Mutations in a nanobody designed against a Cenarchaeum restriction endonuclease

The nanobody covered a surface of strands, loops and helices on a restriction endonuclease from an unclassified Cenarchaeum, where charged and polar side chains lay alongside hydrophobic ones. Every structure was predicted, and all statements about binding were inferred from those models without any measurement.

Target sequence: MITDINLLSSLGGIVPGKISSEEFADTTKVSTNSAINMMEWWHQRGVGDVCDDCNYVYNTGSRLEAGIILIQRGISIRDVTTYLDWRDFEGLTGCILESEGFDVQYNLMMKSPRSEIDVVGIKMNTALLIDCKHWRRDVPYTVATKQTLRAEQWTTLHKMTAVPVIVTIHQERFTMHDVPIIPISKFRSFTEDFFGNIEHIKSIK

Starting nanobody: QLQLVESGGGLVQAGGSMRLSCAASRNFRIVSMGWHRQAPGKQRELVAKIGDSLIVYADSVKGRFTISRDNTKNTVYLQMNSLKVEDTAVYYCAAYVLSQLRRYWGQGTQVTVSS

In silico complex, binder last:
């Protein structure tokens, strides 16, 4: 009964906070009755907590959880990603790494100088250091340079191989200054093949 | 695996107070924690939730219950005052972990309010 197009648009209604069926309907451009059905559909799948009849509570990450469900149902990752914010995008990147057996940390802060790595995935004494760009435009070369510097800083604190990587929504260029630039839609394949291709990927020791 | 260790609960007289606490076993990226409750024959429902941008209470507990969080200990507390017989339920701690896109549940603790 609920179409894929309507499910996709319903992601816009999944925002942190206590959301009434009327608020959901207004945001997603459906009738209140349709909104009630959509919110119940999501709740049955673990998205949202029922509170005060016909209200649902969402947290940061609820929209990402919903987006992953839609991807698993065959909706394109590109379409889902248009509804995700930058924090959800970091989460999606980390989920892909976890599915490939990496230990994942988010928003790792370093000092001297102060810097932040969006997502760190560690496996087999190797660290993927990910900068997430929730952008549709080409990545400027300074982004690749900054991620290389962060990887160099990171290795002064740890004894393992570090690989700087940039993950984007959509980009046709796959490297910049030897730093991989991977669209989110191809990131799983990149991680699956990573250790087999590591000799051809920029790394810092 | 994230484990939620609940403490508190038990029997209390109407009008009394009780404090529930729930500690996460690991320092995952927990974006929200909260308490749900389920009375016999009823759907599990949110009682209170605390996250990055918002604290939420069910209308039935507003003004009587207070949720708070100690991020340094990954612990959430529920202070329940002016308890009523209708607050009787199994209370479940919940934590949502972004890195695993997963909600984790405690084992539940019985709260019984006697008249």
């Amino acid at each position: 009964m609920i179409t894929d197009i309507n499910l996709l648009s319903s992601l816009g209604g999944i925002v942190p906070g206590k959301i009434s069926s009327e608020e959901f309907a207004d945001t997603t451009k459906v009738s209140t009755n349709s909104a009630i059905n959509m919110m119940e559909w999501w709740h049955q799948r673990g998205v949202g907590d029922v509170c005060d009849d016909c209200n649902y509570v969402y947290n940061t990450g609820s929209r990402l959880e919903a987006g992953i469900i839609l991807i698993q149902r065959g909706i394109s990752i590109r379409d889902v990603t248009t509804y995700l914010d930058w924090r959800d995008f970091e989460g999606l990147t980390g989920c892909i790494l976890e599915s490939e057996g990496f230990d994942v940390q988010y928003n790792l802060m370093m000092k001297s100088p102060r810097s932040e790595i969006d997502v760190v995935g560690i496996k087999m004494n190797t660290a993927l250091l990910i900068d997430c760009k929730h952008w549709r435009r080409d990545v400027p070369y300074t982004v690749a340079t900054k991620q290389t510097l962060r990887a160099e800083q990171w290795t002064t604190l740890h004894k393992m191989t570090a690989v700087p990587v940039i993950v984007t929504i959509h980009q046709e260029r796959f490297t910049m200054h030897d730093v991989p630039i991977i669209p989110i839609s191809k990131f799983r394949s990149f991680t699956e093949d990573f250790f087999g291709n590591i000799e051809h990927i920029k790394s810092i020791k | 695996q994230l484990q939620l260790v609940e403490s508190g609960g038990g029997l209390v007289q109407a009008g009394g107070s009780m404090r529930l606490s729930c500690a996460a076993s690991r320092n995952f990226r927990i974006v929200s924690m909260g308490w749900h409750r389920q009375a016999p024959g009823k759907q599990r429902e949110l009682v209170a939730k605390i996250g990055d941008s918002l604290i939420v209470y069910a209308d039935s507990v507003k003004g009587r219950f207070t949720i708070s969080r100690d991020n340094t200990k990954n612990t959430v507390y529920l202070q329940m005052n002016s308890l009523k017989v209708e607050d009787t339920a199994v209370y479940y701690c919940a934590a949502y972990v972004l890195s695993q896109l997963r909600r984790y549940w405690g084992q539940g603790t019985q709260v019984t309010v006697s008249s």

Residues are numbered sequentially along each chain, not by an antibody scheme. At the start, binder K49 and R103 formed salt bridges with target D49, and binder D59 formed another with target K18. Binder L46 and V56 rested against target V57, while L101 in CDR3 lay among the target's helical residues L64, E65, I68 and C95. Each variant was made from the best design so far, called the parent, and compared with it.

S32Q, in CDR1, was inferior by the score. The serine had only grazed target N59, and the glutamine variant could not be placed reliably on the target. The longer side chain may have lacked room.

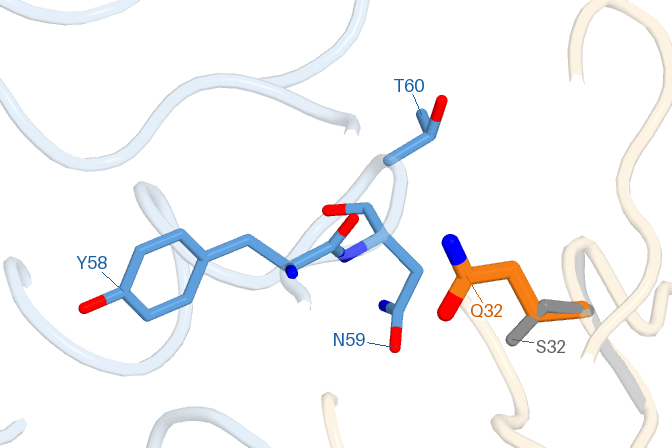
S32Q is overlaid on the parent's pose near target Y58, N59 and T60, with the old side chain gray, the new one orange and target residues blue. Here and below, any dashes link polar atoms that lie close in one sampled model; the text follows the consensus of the predictions, so the two can differ.

With V56W, in CDR2, computed binding went down sharply. Valine had fitted against target K18 and V57, whereas the variant had no dependable binding position, suggesting that the indole was too bulky for these strands.

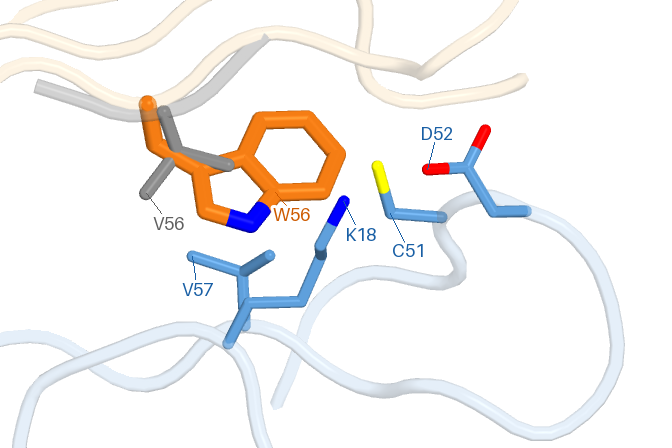
V56W is overlaid on the parent's pose beside target K18, C51, D52 and V57.

S99M, in CDR3, left computed binding essentially unchanged and was not kept. Serine had brushed target C95, E98 and Y106, and methionine lay against target G91 instead. Elsewhere, hydrogen bonds formed to target N59 and D49 while binder Y96 lost its hold on target G61, so gains and losses may have cancelled.

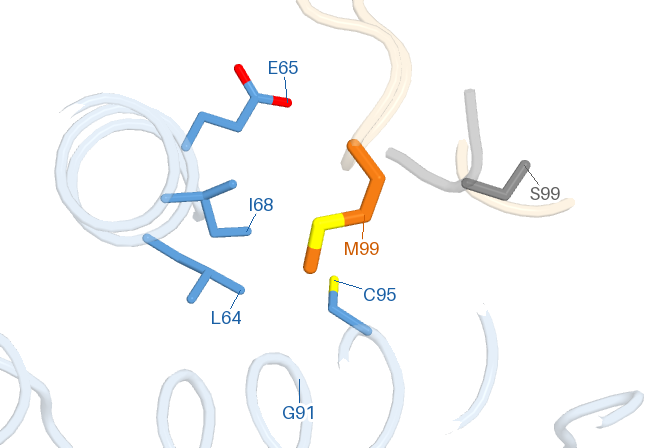
S99M is shown with target L64, E65, I68, G91 and C95, with the parent overlaid on the variant's pose.

Y96F, also in CDR3, was superior by the score and became the parent. Tyrosine had touched target N59 and G61 and hydrogen-bonded to the G61 backbone. Without the hydroxyl, the ring lay against target G61 and E65. Binder L98 gained contact with target G91 and Y106, and binder S99 with target V104, although framework contacts with target D49 and V50 were lost. Releasing the hydrogen bond may have let CDR3 settle more favorably.

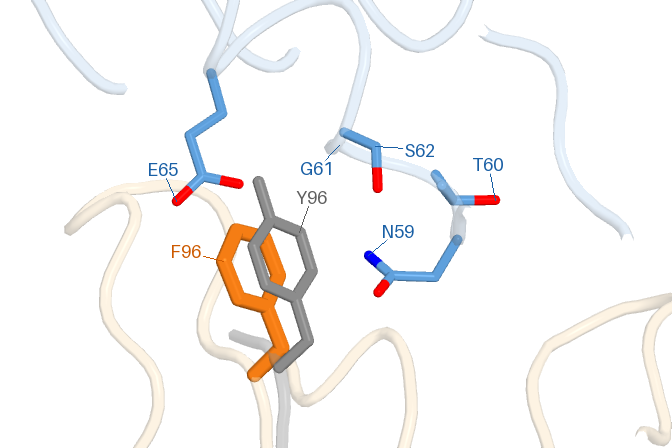
Y96F is shown with target N59, T60, G61, S62 and E65.

V56I+S99N lowered computed binding. Isoleucine kept the valine's contacts and added target G17, while asparagine kept target Y106 but lost V104. Binder L98 also parted from target Y106, and binder Q100 from target E98. The losses clustered in CDR3, but the effects of the two mutations could not be separated.

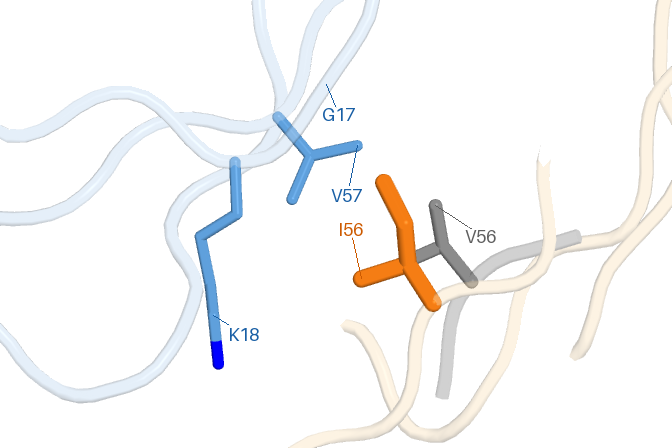
V56I is shown with target G17, K18 and V57.

S32A raised computed binding and was carried forward. Both serine and alanine rested against target N59, so the contacts did not explain the gain.

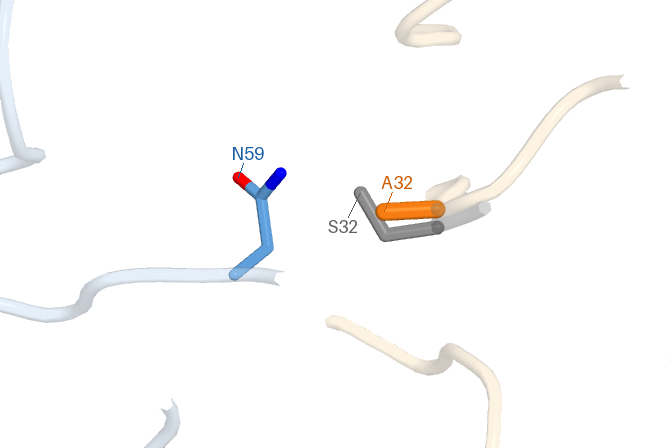
S32A is shown beside target N59.

R29N+S53G was superior by the score, and both mutations entered the parent. In CDR1, asparagine preserved the arginine's contact with target Y106 and added a hydrogen bond to the backbone of target V104, a role well suited to a short amide. Position 53 in CDR2 made no steady contact before or after, though glycine may have eased the turn of the loop. New hydrogen bonds also joined binder D52 to target T60 and binder S99 to target E98, while CDR2 gave up some contact with target N59 and G17. Neither mutation could be credited alone.

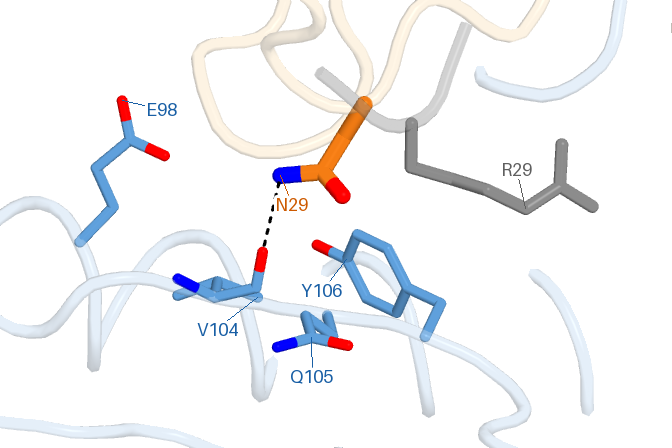
R29N is shown with target E98, V104, Q105 and Y106.

Computed binding went down with F96N. The ring had covered target G61 and E65, whereas asparagine only skimmed target N59. The small polar group apparently could not replace a flat, nonpolar face.

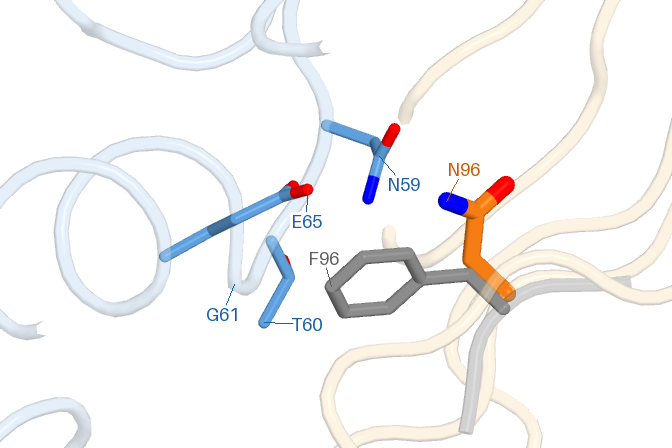
F96N is shown with target N59, T60, G61 and E65.

L98Y, in CDR3, was inferior to the parent by the score. Leucine had sat against target G91 and Y106. Tyrosine instead met target T60, G61 and L64, and hydrogen-bonded to target D88 and the R87 backbone. Meanwhile, binder N29 lost target V104 and Y106, so the new contacts seemed to come at the expense of more useful ones.

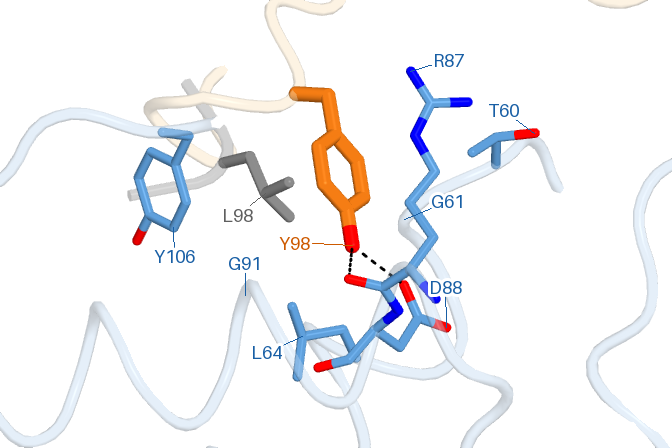
L98Y is shown with target T60, G61, L64, R87, D88, G91 and Y106.

N29F+S99N brought a large fall in computed binding. Phenylalanine touched target R87 and Y106, but its side chain could not hydrogen-bond to the target V104 backbone. Binder N99 kept the hydrogen bond to target E98 yet also lost V104, and binder L98 left target G91 and Y106. Together, the mutations probably loosened the grip on this target strand.

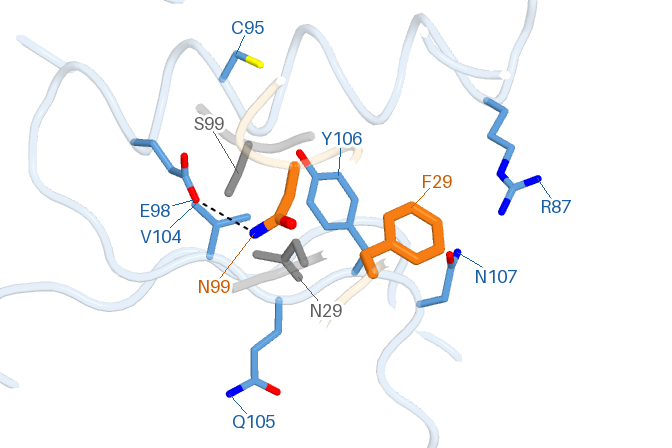
N29F and S99N are shown with target R87, E98, V104, Y106 and their neighbors.

L98F+Q100L was inferior by the score. Like tyrosine, phenylalanine at 98 reached target T60, G61 and L64, and binder N29 again lost its contacts. Leucine at 100 could not reproduce the glutamine's hydrogen bond to target E98 and scarcely reached that residue. Either mutation could have contributed.

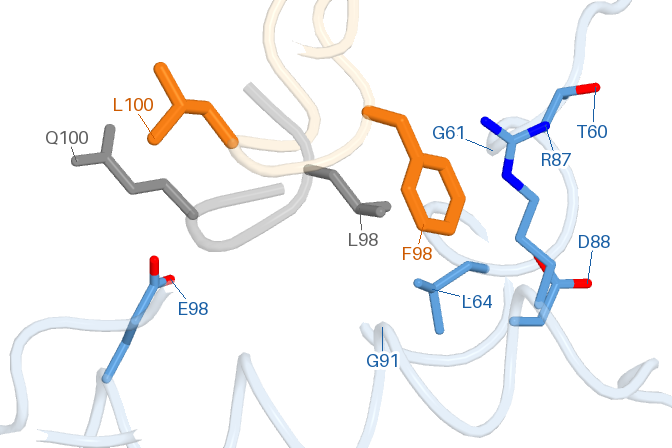
L98F and Q100L are shown with target T60, G61, L64, R87, G91 and E98.

For D52Y+L101F, computed binding dropped steeply. Binder D52 had hydrogen-bonded to target T60, and binder L101 had nestled among target L64, E65, I68 and C95. Neither aromatic replacement held a steady contact. Losing anchors in both CDR2 and CDR3 plausibly explained the drop, though the share of each was unknown.

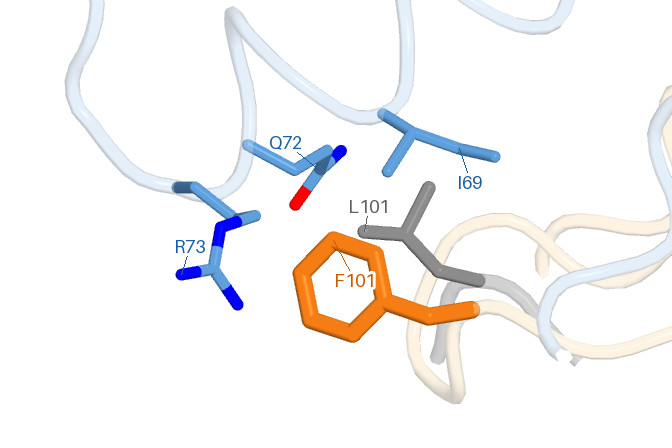
L101F is shown with target I69, Q72 and R73, with the parent overlaid on the variant's pose.

The reversion A32S was about level with the parent by the score, and alanine was retained. Either residue touched target N59, although binder K49 no longer packed against it in the variant. This result cast doubt on how much alanine's earlier advantage mattered in the newer parent.

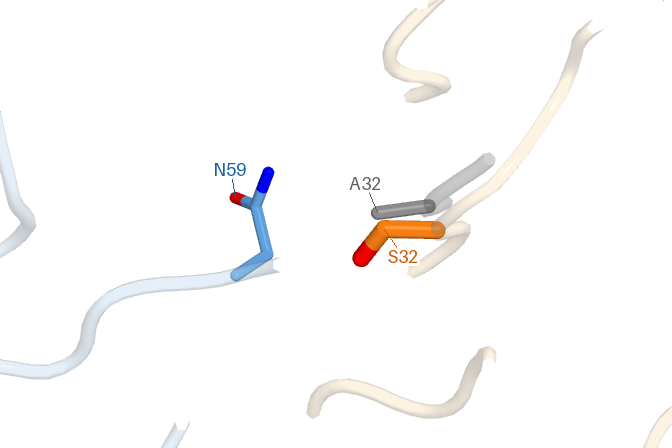
A32S is shown beside target N59.

K49Q+S99L was far inferior by the score. In CDR2, neutral glutamine kept the lysine's hydrogen bond to target N59 but lost the salt bridge to target D49. Leucine at 99 stayed against target V104 and Y106 but lost the hydrogen bond to target E98. Two acidic target residues thus each lost a partner, a likely joint cause.

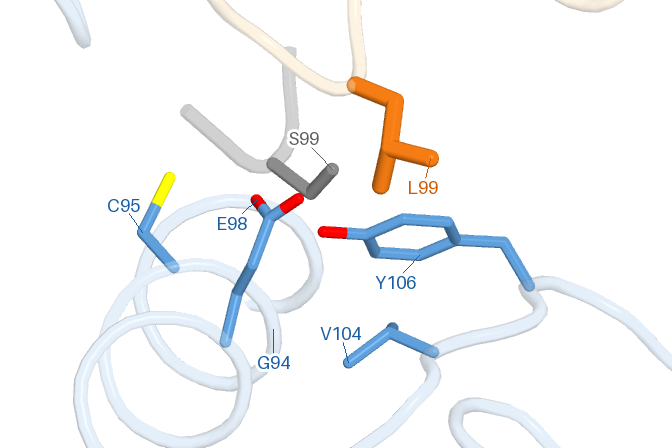
S99L is shown with target G94, C95, E98, V104 and Y106.

L98S sent computed binding down by a wide margin. Serine gave up the leucine's contacts with target G91 and Y106 and only grazed target T60. Binder N29 and A32 lost their contacts too, suggesting that the leucine helped hold CDR1 in place.

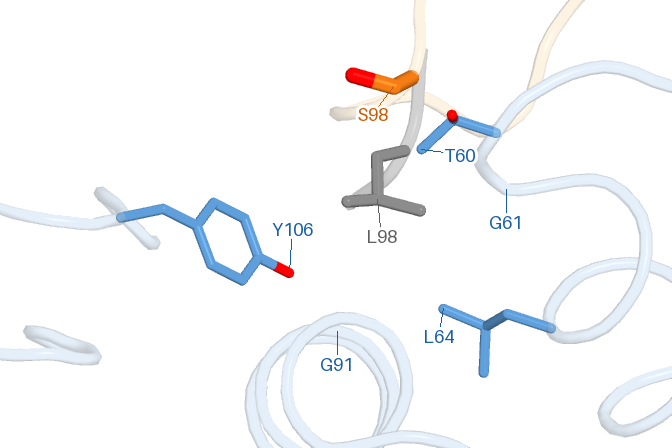
L98S is shown with target T60, G61, L64, G91 and Y106.

With F96W, computed binding went down. Tryptophan touched and hydrogen-bonded to target N59 but left the G61 and E65 surface that phenylalanine had covered. As with the original tyrosine, a ring able to hydrogen-bond appeared to fit less well than a plain phenyl group.

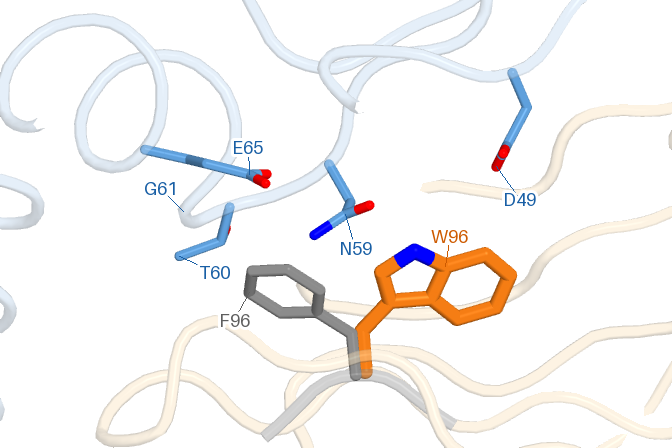
F96W is shown with target D49, N59, T60, G61 and E65.

L98N was greatly inferior by the score. Asparagine lost target G91 and made only glancing contact with target Y106. Binder N29 again let go of the target, and binder V31 lost target T60. As with serine, a small polar side chain seemed unable to supply the packing that supported CDR1.

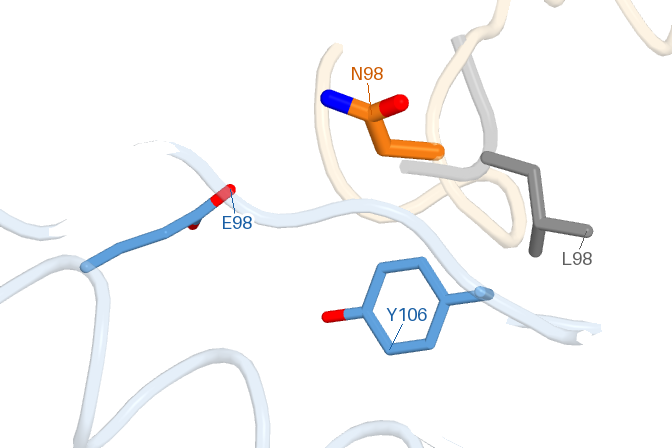
L98N is shown with target E98 and Y106, with the parent overlaid on the variant's pose.

The best design overall carried R29N+S32A+S53G+Y96F. It was far superior to the starting nanobody by the score, and its interface was predicted with confidence.

Final nanobody: QLQLVESGGGLVQAGGSMRLSCAASRNFNIVAMGWHRQAPGKQRELVAKIGDGLIVYADSVKGRFTISRDNTKNTVYLQMNSLKVEDTAVYYCAAFVLSQLRRYWGQGTQVTVSS

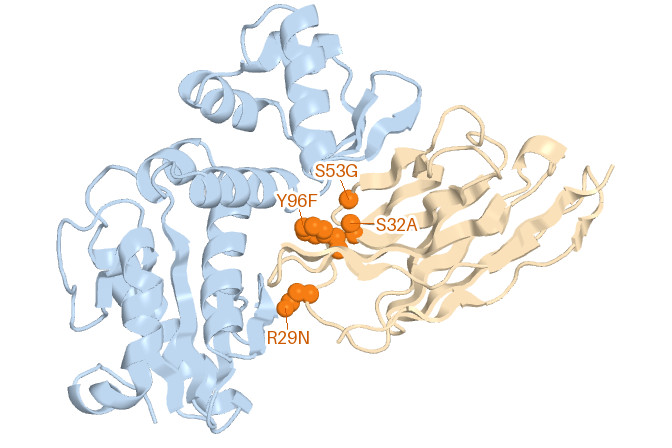
The final complex is shown with the target pale blue, the binder pale orange and the side chains that differ from the start as orange spheres.

The predictions favored a binder whose CDR3 presented nonpolar side chains of closely matched size. Phenylalanine at 96 suited target G61 and E65, and leucine at 98 suited target G91 and Y106. Leucine at 101 covered the helical patch around target L64 and I68, although it was only changed as part of a pair. Compact residues were preferred at binder 32, with alanine or serine beside target N59, and at binder 56, with valine against target K18 and V57.

Around this core, the models favored polar partners, on evidence from paired mutations: binder N29 for the target V104 backbone, binder K49 for target D49, binder D52 for target T60, and binder S99 and Q100 for target E98. The predictions argued against glutamine at binder 32, tryptophan at 56, and either larger aromatic or small polar residues at 96 and 98. They also disfavored new contacts that came at the cost of the hold on target V104 and Y106.